User: The target is a helix-turn-helix domain-containing protein from Burkholderiaceae.

Target sequence: MALEPEQAVGEVLRSLRRRKGLPQEALAHAADMERNYVSLIELGRHSPSVRVIWKICAALEVTPSAFLAAAEARLGEHAKRTSASD

Starting nanobody, numbered sequentially: QVQLQESGGGLVQAGGSLRLSCKASGIVSNLGHMTWYRQAPGKERELVALISRTGWTKTVDSVKGRFTISRDNVQNTVYLEMNNLKPEDTAVYYCNAMDARTLEEYWGQGTQVTVSS

Predicted structure:
Amino acid sequence: MALEPEQAVGEVLRSLRRRKGLPQEALAHAADMERNYVSLIELGRHSPSVRVIWKICAALEVTPSAFLAAAEARLGEHAKRTSASD
Amino acid sequence: QVQLQESGGGLVQAGGSLRLSCKASGIVSNLGHMTWYRQAPGKERELVALISRTGWTKTVDSVKGRFTISRDNVQNTVYLEMNNLKPEDTAVYYCNAMDARTLEEYWGQGTQVTVSS
Repeated sequence: MALEPEQAVGEVLRSLRRRKGLPQEALAHAADMERNYVSLIELGRHSPSVRVIWKICAALEVTPSAFLAAAEARLGEHAKRTSASD
Repeated sequence: QVQLQESGGGLVQAGGSLRLSCKASGIVSNLGHMTWYRQAPGKERELVALISRTGWTKTVDSVKGRFTISRDNVQNTVYLEMNNLKPEDTAVYYCNAMDARTLEEYWGQGTQVTVSS
């Protein structure tokens, strides 16, 4: 039931990528990584390293601090919904 | 706070050319990618082209080879050079940007492009 940190990171990545109009392929090329790897991160099936997070943020042209703050906010929102329904 | 202002739209015959501009003003130092979208009546807004702060570009297949995006980081202006225009390019064209530090999105009011056959 709890949202894991890697799931929150994946949701933020997908949200920002889609808001900027970038296909997964375009983001992957800009970040110098495989599209399948981007897909696994977005689905929360892979926990990216700090170095990978920096590469993703450079490709998205957002700061890592803004990216991670958005992930933290998603974890907080999910925790509130889970507590309220319990 | 950022304001985006599009200009350069108008009426043009098929095969013609237009150059759209999008000037960003306000606190613009943290803008990353800037993007052109368009929306035809009764259709969803769609991506046309984007350009990164460092000059990398992406253009959708339907306009590839006809439209070129560029930016002038000194003037804080993004351009869309549209050549060999077709009636299906008729739409309101919108400029979009995001602040890299706050993730706040900004949109212009749009500029009408009408391509007659």

Model: All structures and binding effects here are computed rather than measured, so they may be mistaken.

User: Does phenylalanine in place of the binder's Leu50 make a stronger binder or a weaker one?

Model: A weaker one, as predicted. Both side chains at this CDR2 position rest against target Leu22, but binder His33 loses a hydrogen bond to target Glu61. The ring may add bulk without a better fit. Leucine stays.

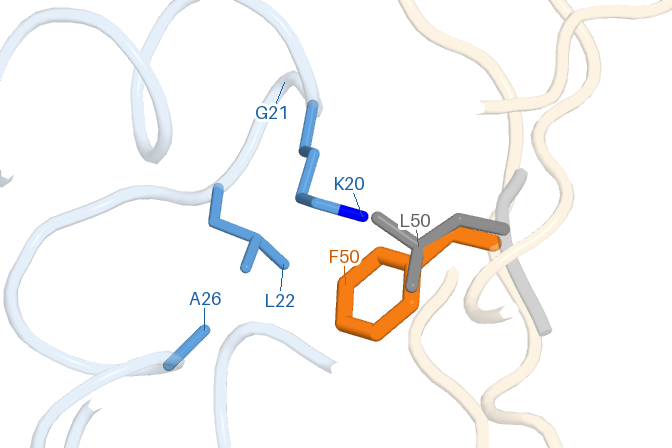
Phenylalanine in place of Leu50 near target Leu22, with the old side chain gray, the new one orange and target residues blue. Throughout, dashed lines are the polar contacts of just the one model drawn; the text counts only contacts that most of the models share.

User: Are asparagine in place of Gly32, histidine in place of Ser52 and glutamate in place of Ala100 together a gain or a loss?

Model: A large predicted loss, with no reliable binding arrangement. Binder Gly32 and Ser52 only graze target Glu61, while Ala100 in CDR3 lies against target Val62 and pairs backbones with Thr63. Larger residues could crowd this loop, though no single change can be blamed.

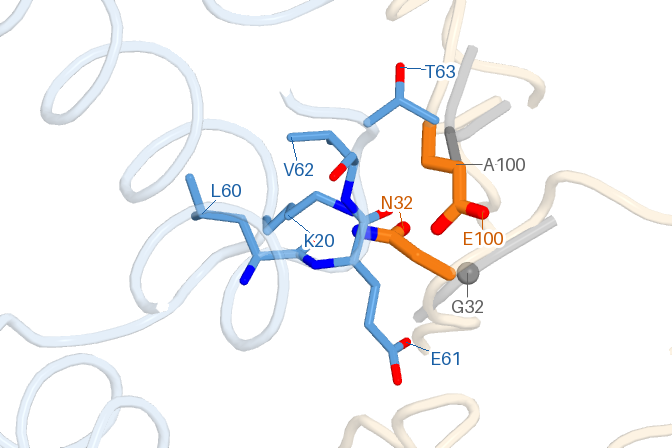
Glu100 and Asn32 laid onto the earlier pose, near target Glu61, Val62 and Thr63.

User: What's the verdict on serine in place of His33, lysine in place of Arg53 and arginine in place of Lys58?

Model: No real change in predicted binding. In CDR1, Ser33 gives up histidine's contacts with target Leu60 but hydrogen-bonds to target Lys20. Positions 33 and 53 still bond to target Glu61 through their backbones. Arg58 adds a bond to target Gly21's backbone, while binder Leu50 loses touch with target Leu22. Gains and losses may cancel, and the starting design stays.

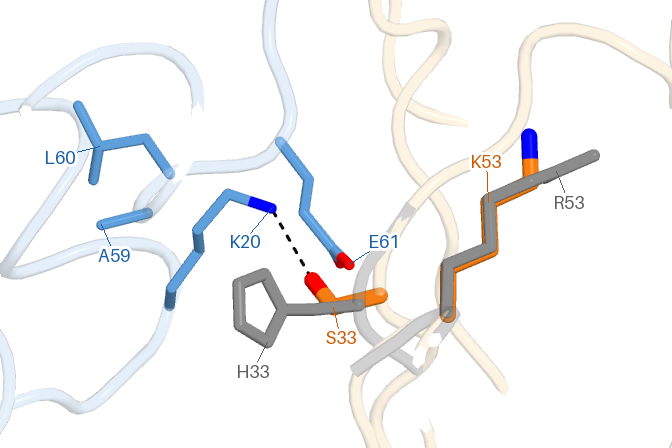
Ser33 and Lys53 in place of histidine and arginine, near target Lys20, Leu60 and Glu61.

User: Which binds more strongly, tryptophan in place of Thr35 or the best design so far?

Model: Neither; they look equivalent in the predictions. Threonine in CDR1 hardly reaches target Lys20, whereas tryptophan lies against Arg19 and Lys20 and bonds to Arg19's backbone. However, binder His33 loses its hold on target Leu60, so this seems to be a trade. Threonine stays.

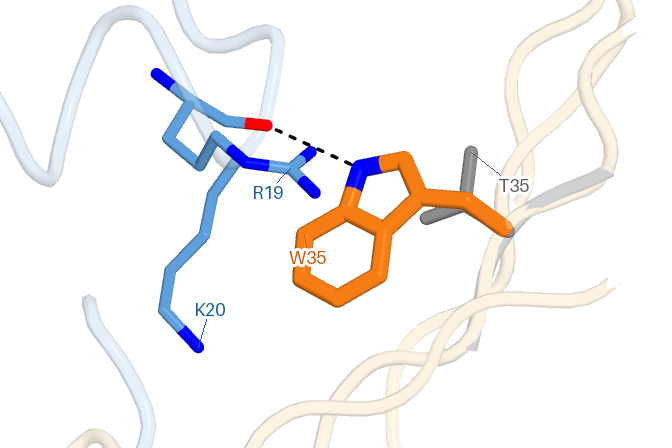
Tryptophan in place of Thr35 beside target Arg19 and Lys20, with the old binder laid onto the new pose.

User: Is tyrosine in place of Leu50 likely to hurt the interaction?

Model: Yes, it is predicted to hurt, and the binding arrangement becomes uncertain. Together with phenylalanine, this suggests that an aromatic ring fits poorly where leucine meets target Leu22.

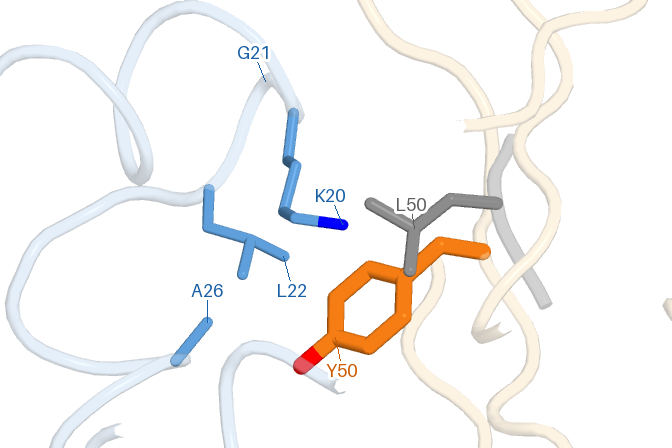
Tyrosine in place of Leu50, near target Gly21 and Leu22.

User: Do leucine in place of Met98, isoleucine in place of Leu103 and leucine in place of Glu105 make a stronger or weaker binder?

Model: A much weaker one by prediction, with no dependable pose. In the starting CDR3, Met98 touches target Leu16 and Arg19, Leu103 covers target Leu16, Val62 and Ala66, and Glu105 brushes target Arg19. Losing methionine's flexibility or the negative charge near arginine could matter, but the effects cannot be separated.

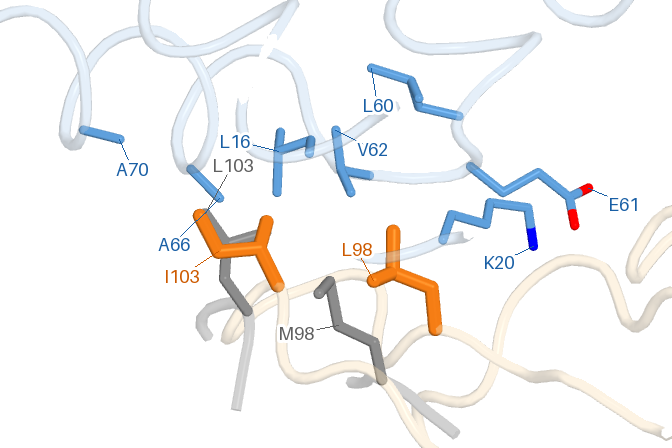
Ile103 and Leu98 in place of leucine and methionine, near target Leu16, Val62 and Ala66.

User: Gain or loss for lysine in place of His33, aspartate in place of Met98 and histidine in place of Ala100?

Model: Seemingly a large loss, and the modelled complex is unreliable. Aspartate puts charge where methionine meets the target's nonpolar Leu16, histidine adds bulk by target Val62, and lysine replaces a ring that contacts target Leu60 and Glu61. Any of these could contribute.

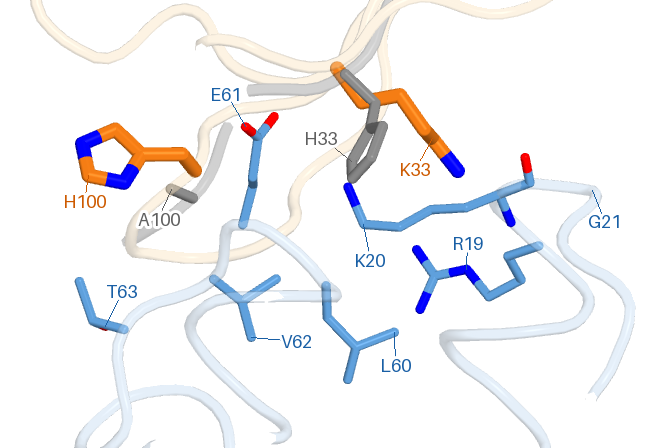
Lys33 and His100 laid onto the earlier pose, near target Leu60, Glu61 and Val62.

User: What's the verdict on tyrosine in place of Lys58?

Model: Very favorable, with much stronger predicted binding. Lysine in CDR2 touches only target Pro23, while tyrosine spreads across Leu22, Pro23 and Ala26. A broad ring probably buries this nonpolar patch better than a charged chain. Binder His33 also trades a hydrogen bond to target Glu61 for bonds to Lys20 and Ala59's backbone. This becomes the best design so far.

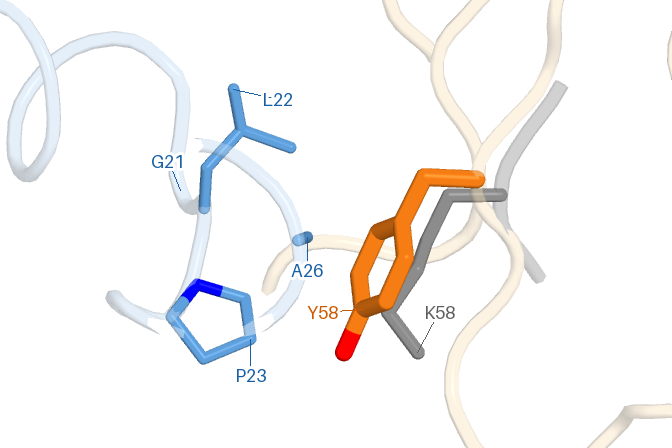
Tyrosine in place of Lys58, beside target Leu22, Pro23 and Ala26.

User: How does isoleucine in place of Leu50 rank against that design?

Model: The best design so far is predicted to bind more strongly, so it stays. Leu50 now touches target Lys20 and Leu22, but isoleucine reaches only Leu22. Binder Tyr58 also loses contact with target Leu22, and binder His33 no longer rests against target Lys20. Branching nearer the backbone may fit less well in these surroundings.

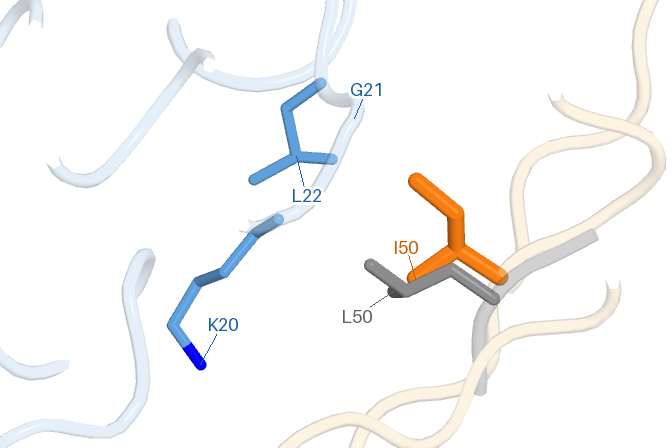
Isoleucine in place of Leu50, beside target Lys20 and Leu22.

User: Are glutamine in place of His33, serine in place of Arg53 and serine in place of Ala100 likely to hurt?

Model: No, predicted binding stays about the same. Gln33 loses histidine's snug contacts but bonds to target Lys20's backbone, Ser53 adds a hydrogen bond to target Glu61, and Ser100 keeps alanine's contacts. The backbone bonds to target Glu61 and Thr63 survive, which may explain the tolerance. None of these changes is kept.

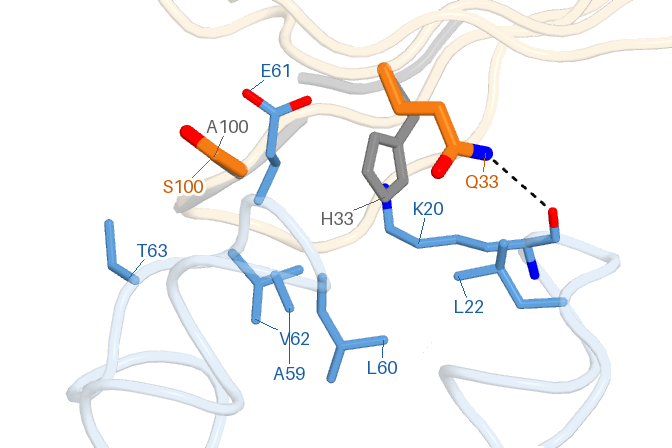
Gln33 and Ser100 in place of histidine and alanine, near target Lys20, Glu61 and Thr63.

User: Stronger or weaker with isoleucine in place of Leu50, isoleucine in place of Thr57 and aspartate in place of Glu105?

Model: Stronger, by prediction. Ile50 again touches only target Leu22, position 57 has no lasting target contact before or after, and Asp105 retains the salt bridge that glutamate now makes with target Arg19. Elsewhere, binder Tyr37 meets target Lys20, binder Ser52 meets target Glu61, and binder Trp56 bonds to target His29, though CDR3 loses some contact with target Leu16 and Arg19.

Since Ile50 alone is unfavorable, the gain presumably depends on one or both companions, but the contacts don't show how. All three changes are carried forward in the best design so far.

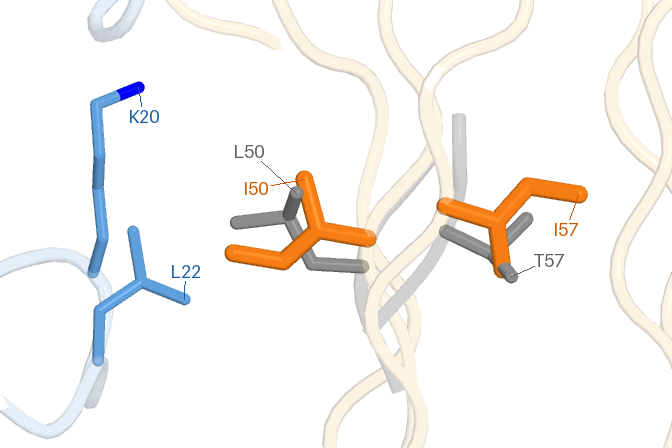
Isoleucines in place of Leu50 and Thr57, shown with target Lys20 and Leu22.

User: Is glycine in place of Ala100 a gain or a loss?

Model: Seemingly neither; the predictions make it a wash. Glycine loses the contact with target Val62 but preserves the backbone bonds to Thr63, suggesting that the main chain matters most here. Alanine stays.

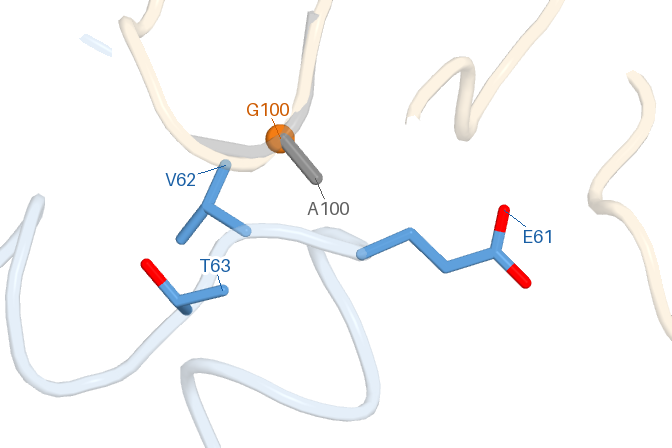
Glycine in place of Ala100, beside target Val62 and Thr63.

User: What's the verdict on phenylalanine in place of His33?

Model: Very unfavorable, with much weaker predicted binding. The ring lies against target Lys20, Ala59 and Leu60, and the backbone bond to Glu61 remains, but histidine's hydrogen bonds to Lys20 and Ala59 disappear. Serine and glutamine, tolerated alongside other changes, both bond to Lys20, so this site seems to need a polar group.

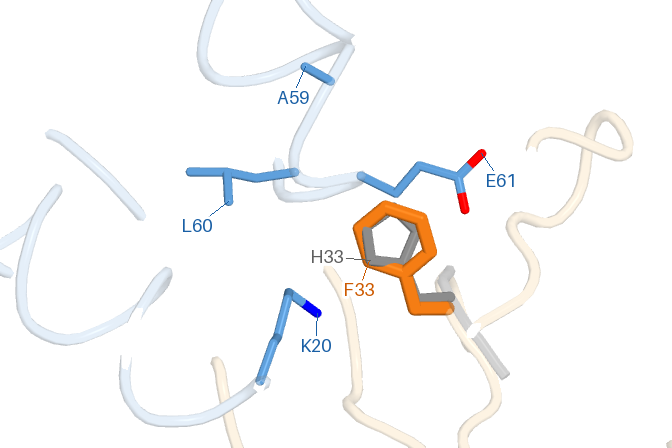
Phenylalanine in place of His33, among target Lys20, Ala59, Leu60 and Glu61.

User: How do serine in place of Ile50, tyrosine in place of Arg101 and tryptophan in place of Leu103 rank against the best design so far?

Model: The best design so far is predicted to bind far more strongly. Trp103 extends beyond leucine's contacts to target Val12, Leu16, Phe67 and Ala70, and Tyr101 settles on target Thr63, which arginine only skims. But Ser50 lets go of target Leu22, and binder His33 and Tyr37 lose contacts with target Lys20. Those losses may outweigh the added surface, though tryptophan cannot be judged alone.

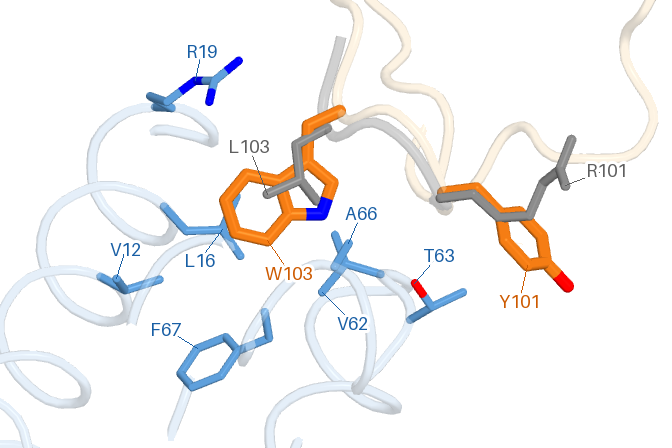
Trp103 and Tyr101 in place of leucine and arginine, near target Leu16, Val62, Thr63 and Phe67.

User: Is glycine in place of Leu103 likely to hurt?

Model: Yes, severely, according to the predictions. The backbone bond to target Arg19 survives, but the contacts with Val62 and Ala66 vanish, and binder Ala100 also loses target Val62. Leaving this nonpolar surface bare, and perhaps loosening CDR3, could explain the drop.

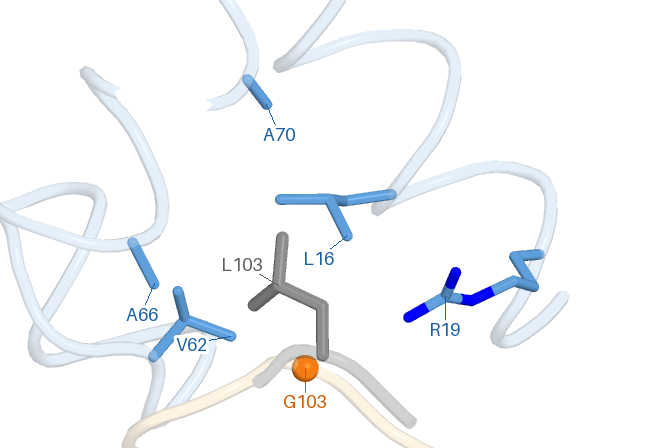
Glycine in place of Leu103, near target Arg19, Val62 and Ala66.

User: Does isoleucine in place of Leu103 make a stronger or weaker binder?

Model: Neither; it is predicted to bind equivalently. It keeps the backbone bond to target Arg19, covers Val62 and Ala66, and also reaches Leu16. Similar nonpolar bulk seems sufficient, which hints that the earlier loss involving Ile103 arises from the changes at 98 or 105. Leucine stays.

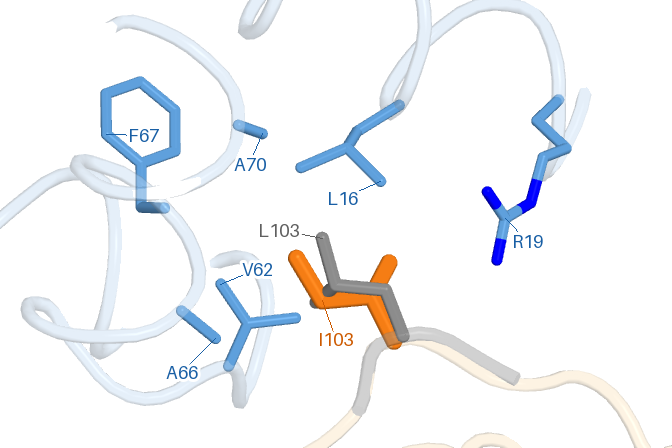
Isoleucine in place of Leu103, beside target Leu16, Val62 and Ala66.

User: Gain or loss for aspartate in place of His33, lysine in place of Ser52 and aspartate in place of Met98?

Model: A large predicted loss, with no trustworthy pose. His33 bonds to target Lys20 and Ala59, Ser52 touches target Glu61, and Met98 lies against target Leu16 and Lys20. The new charges look complementary to Lys20 and Glu61, but burying them may cost more than pairing returns. Their individual effects are unknown.

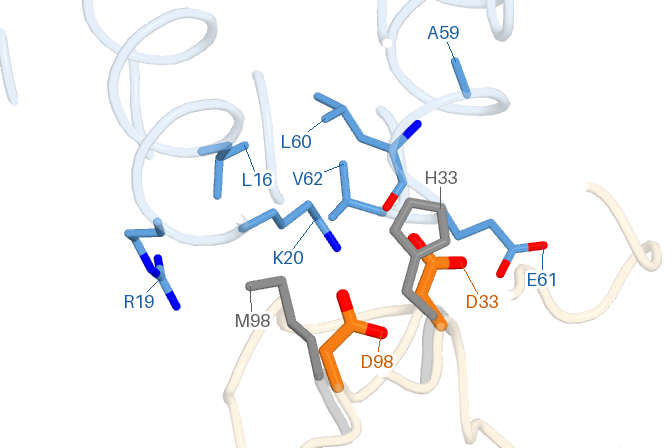
Asp33 and Asp98 laid onto the earlier pose, near target Leu16, Lys20 and Glu61.

User: Which design is best overall?

Model: The one combining Ile50, Ile57, Tyr58 and Asp105. It has a confidently modelled interface and is predicted to bind far better than the start.

Its sequence: QVQLQESGGGLVQAGGSLRLSCKASGIVSNLGHMTWYRQAPGKERELVAIISRTGWIYTVDSVKGRFTISRDNVQNTVYLEMNNLKPEDTAVYYCNAMDARTLEDYWGQGTQVTVSS

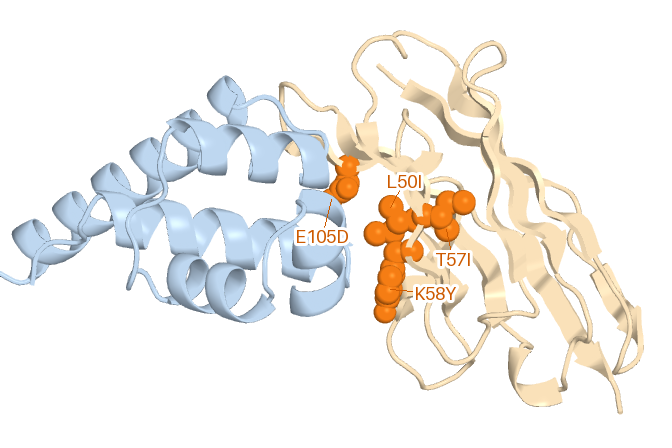
The whole final complex, with the target pale blue, the binder pale orange and side chains that differ from the start as orange spheres.

User: What does this target want from a binder?

Model: The predictions favor covering two nonpolar patches. Target Leu22, Pro23 and Ala26 suit tyrosine at binder position 58, the clearest single gain, with Trp56 nearby and an aliphatic residue at 50. Isoleucine at 50 is favored only together with Ile57 and Asp105. Target Leu16, Val62 and Ala66 suit leucine or isoleucine at 103, alongside Met98, which is replaced only in combinations that fare poorly.

Around these patches, the predictions favor a hydrogen-bonding side chain at 33 facing target Lys20, an acidic residue at 105 for target Arg19, and a small residue at 100. Backbone bonds to target Arg19, Glu61 and Thr63 persist through the tolerated changes.

They disfavor aromatic rings at 50, phenylalanine at 33 and glycine at 103 and, less certainly, charges at 33 or 98 and bulk at 52 or 100.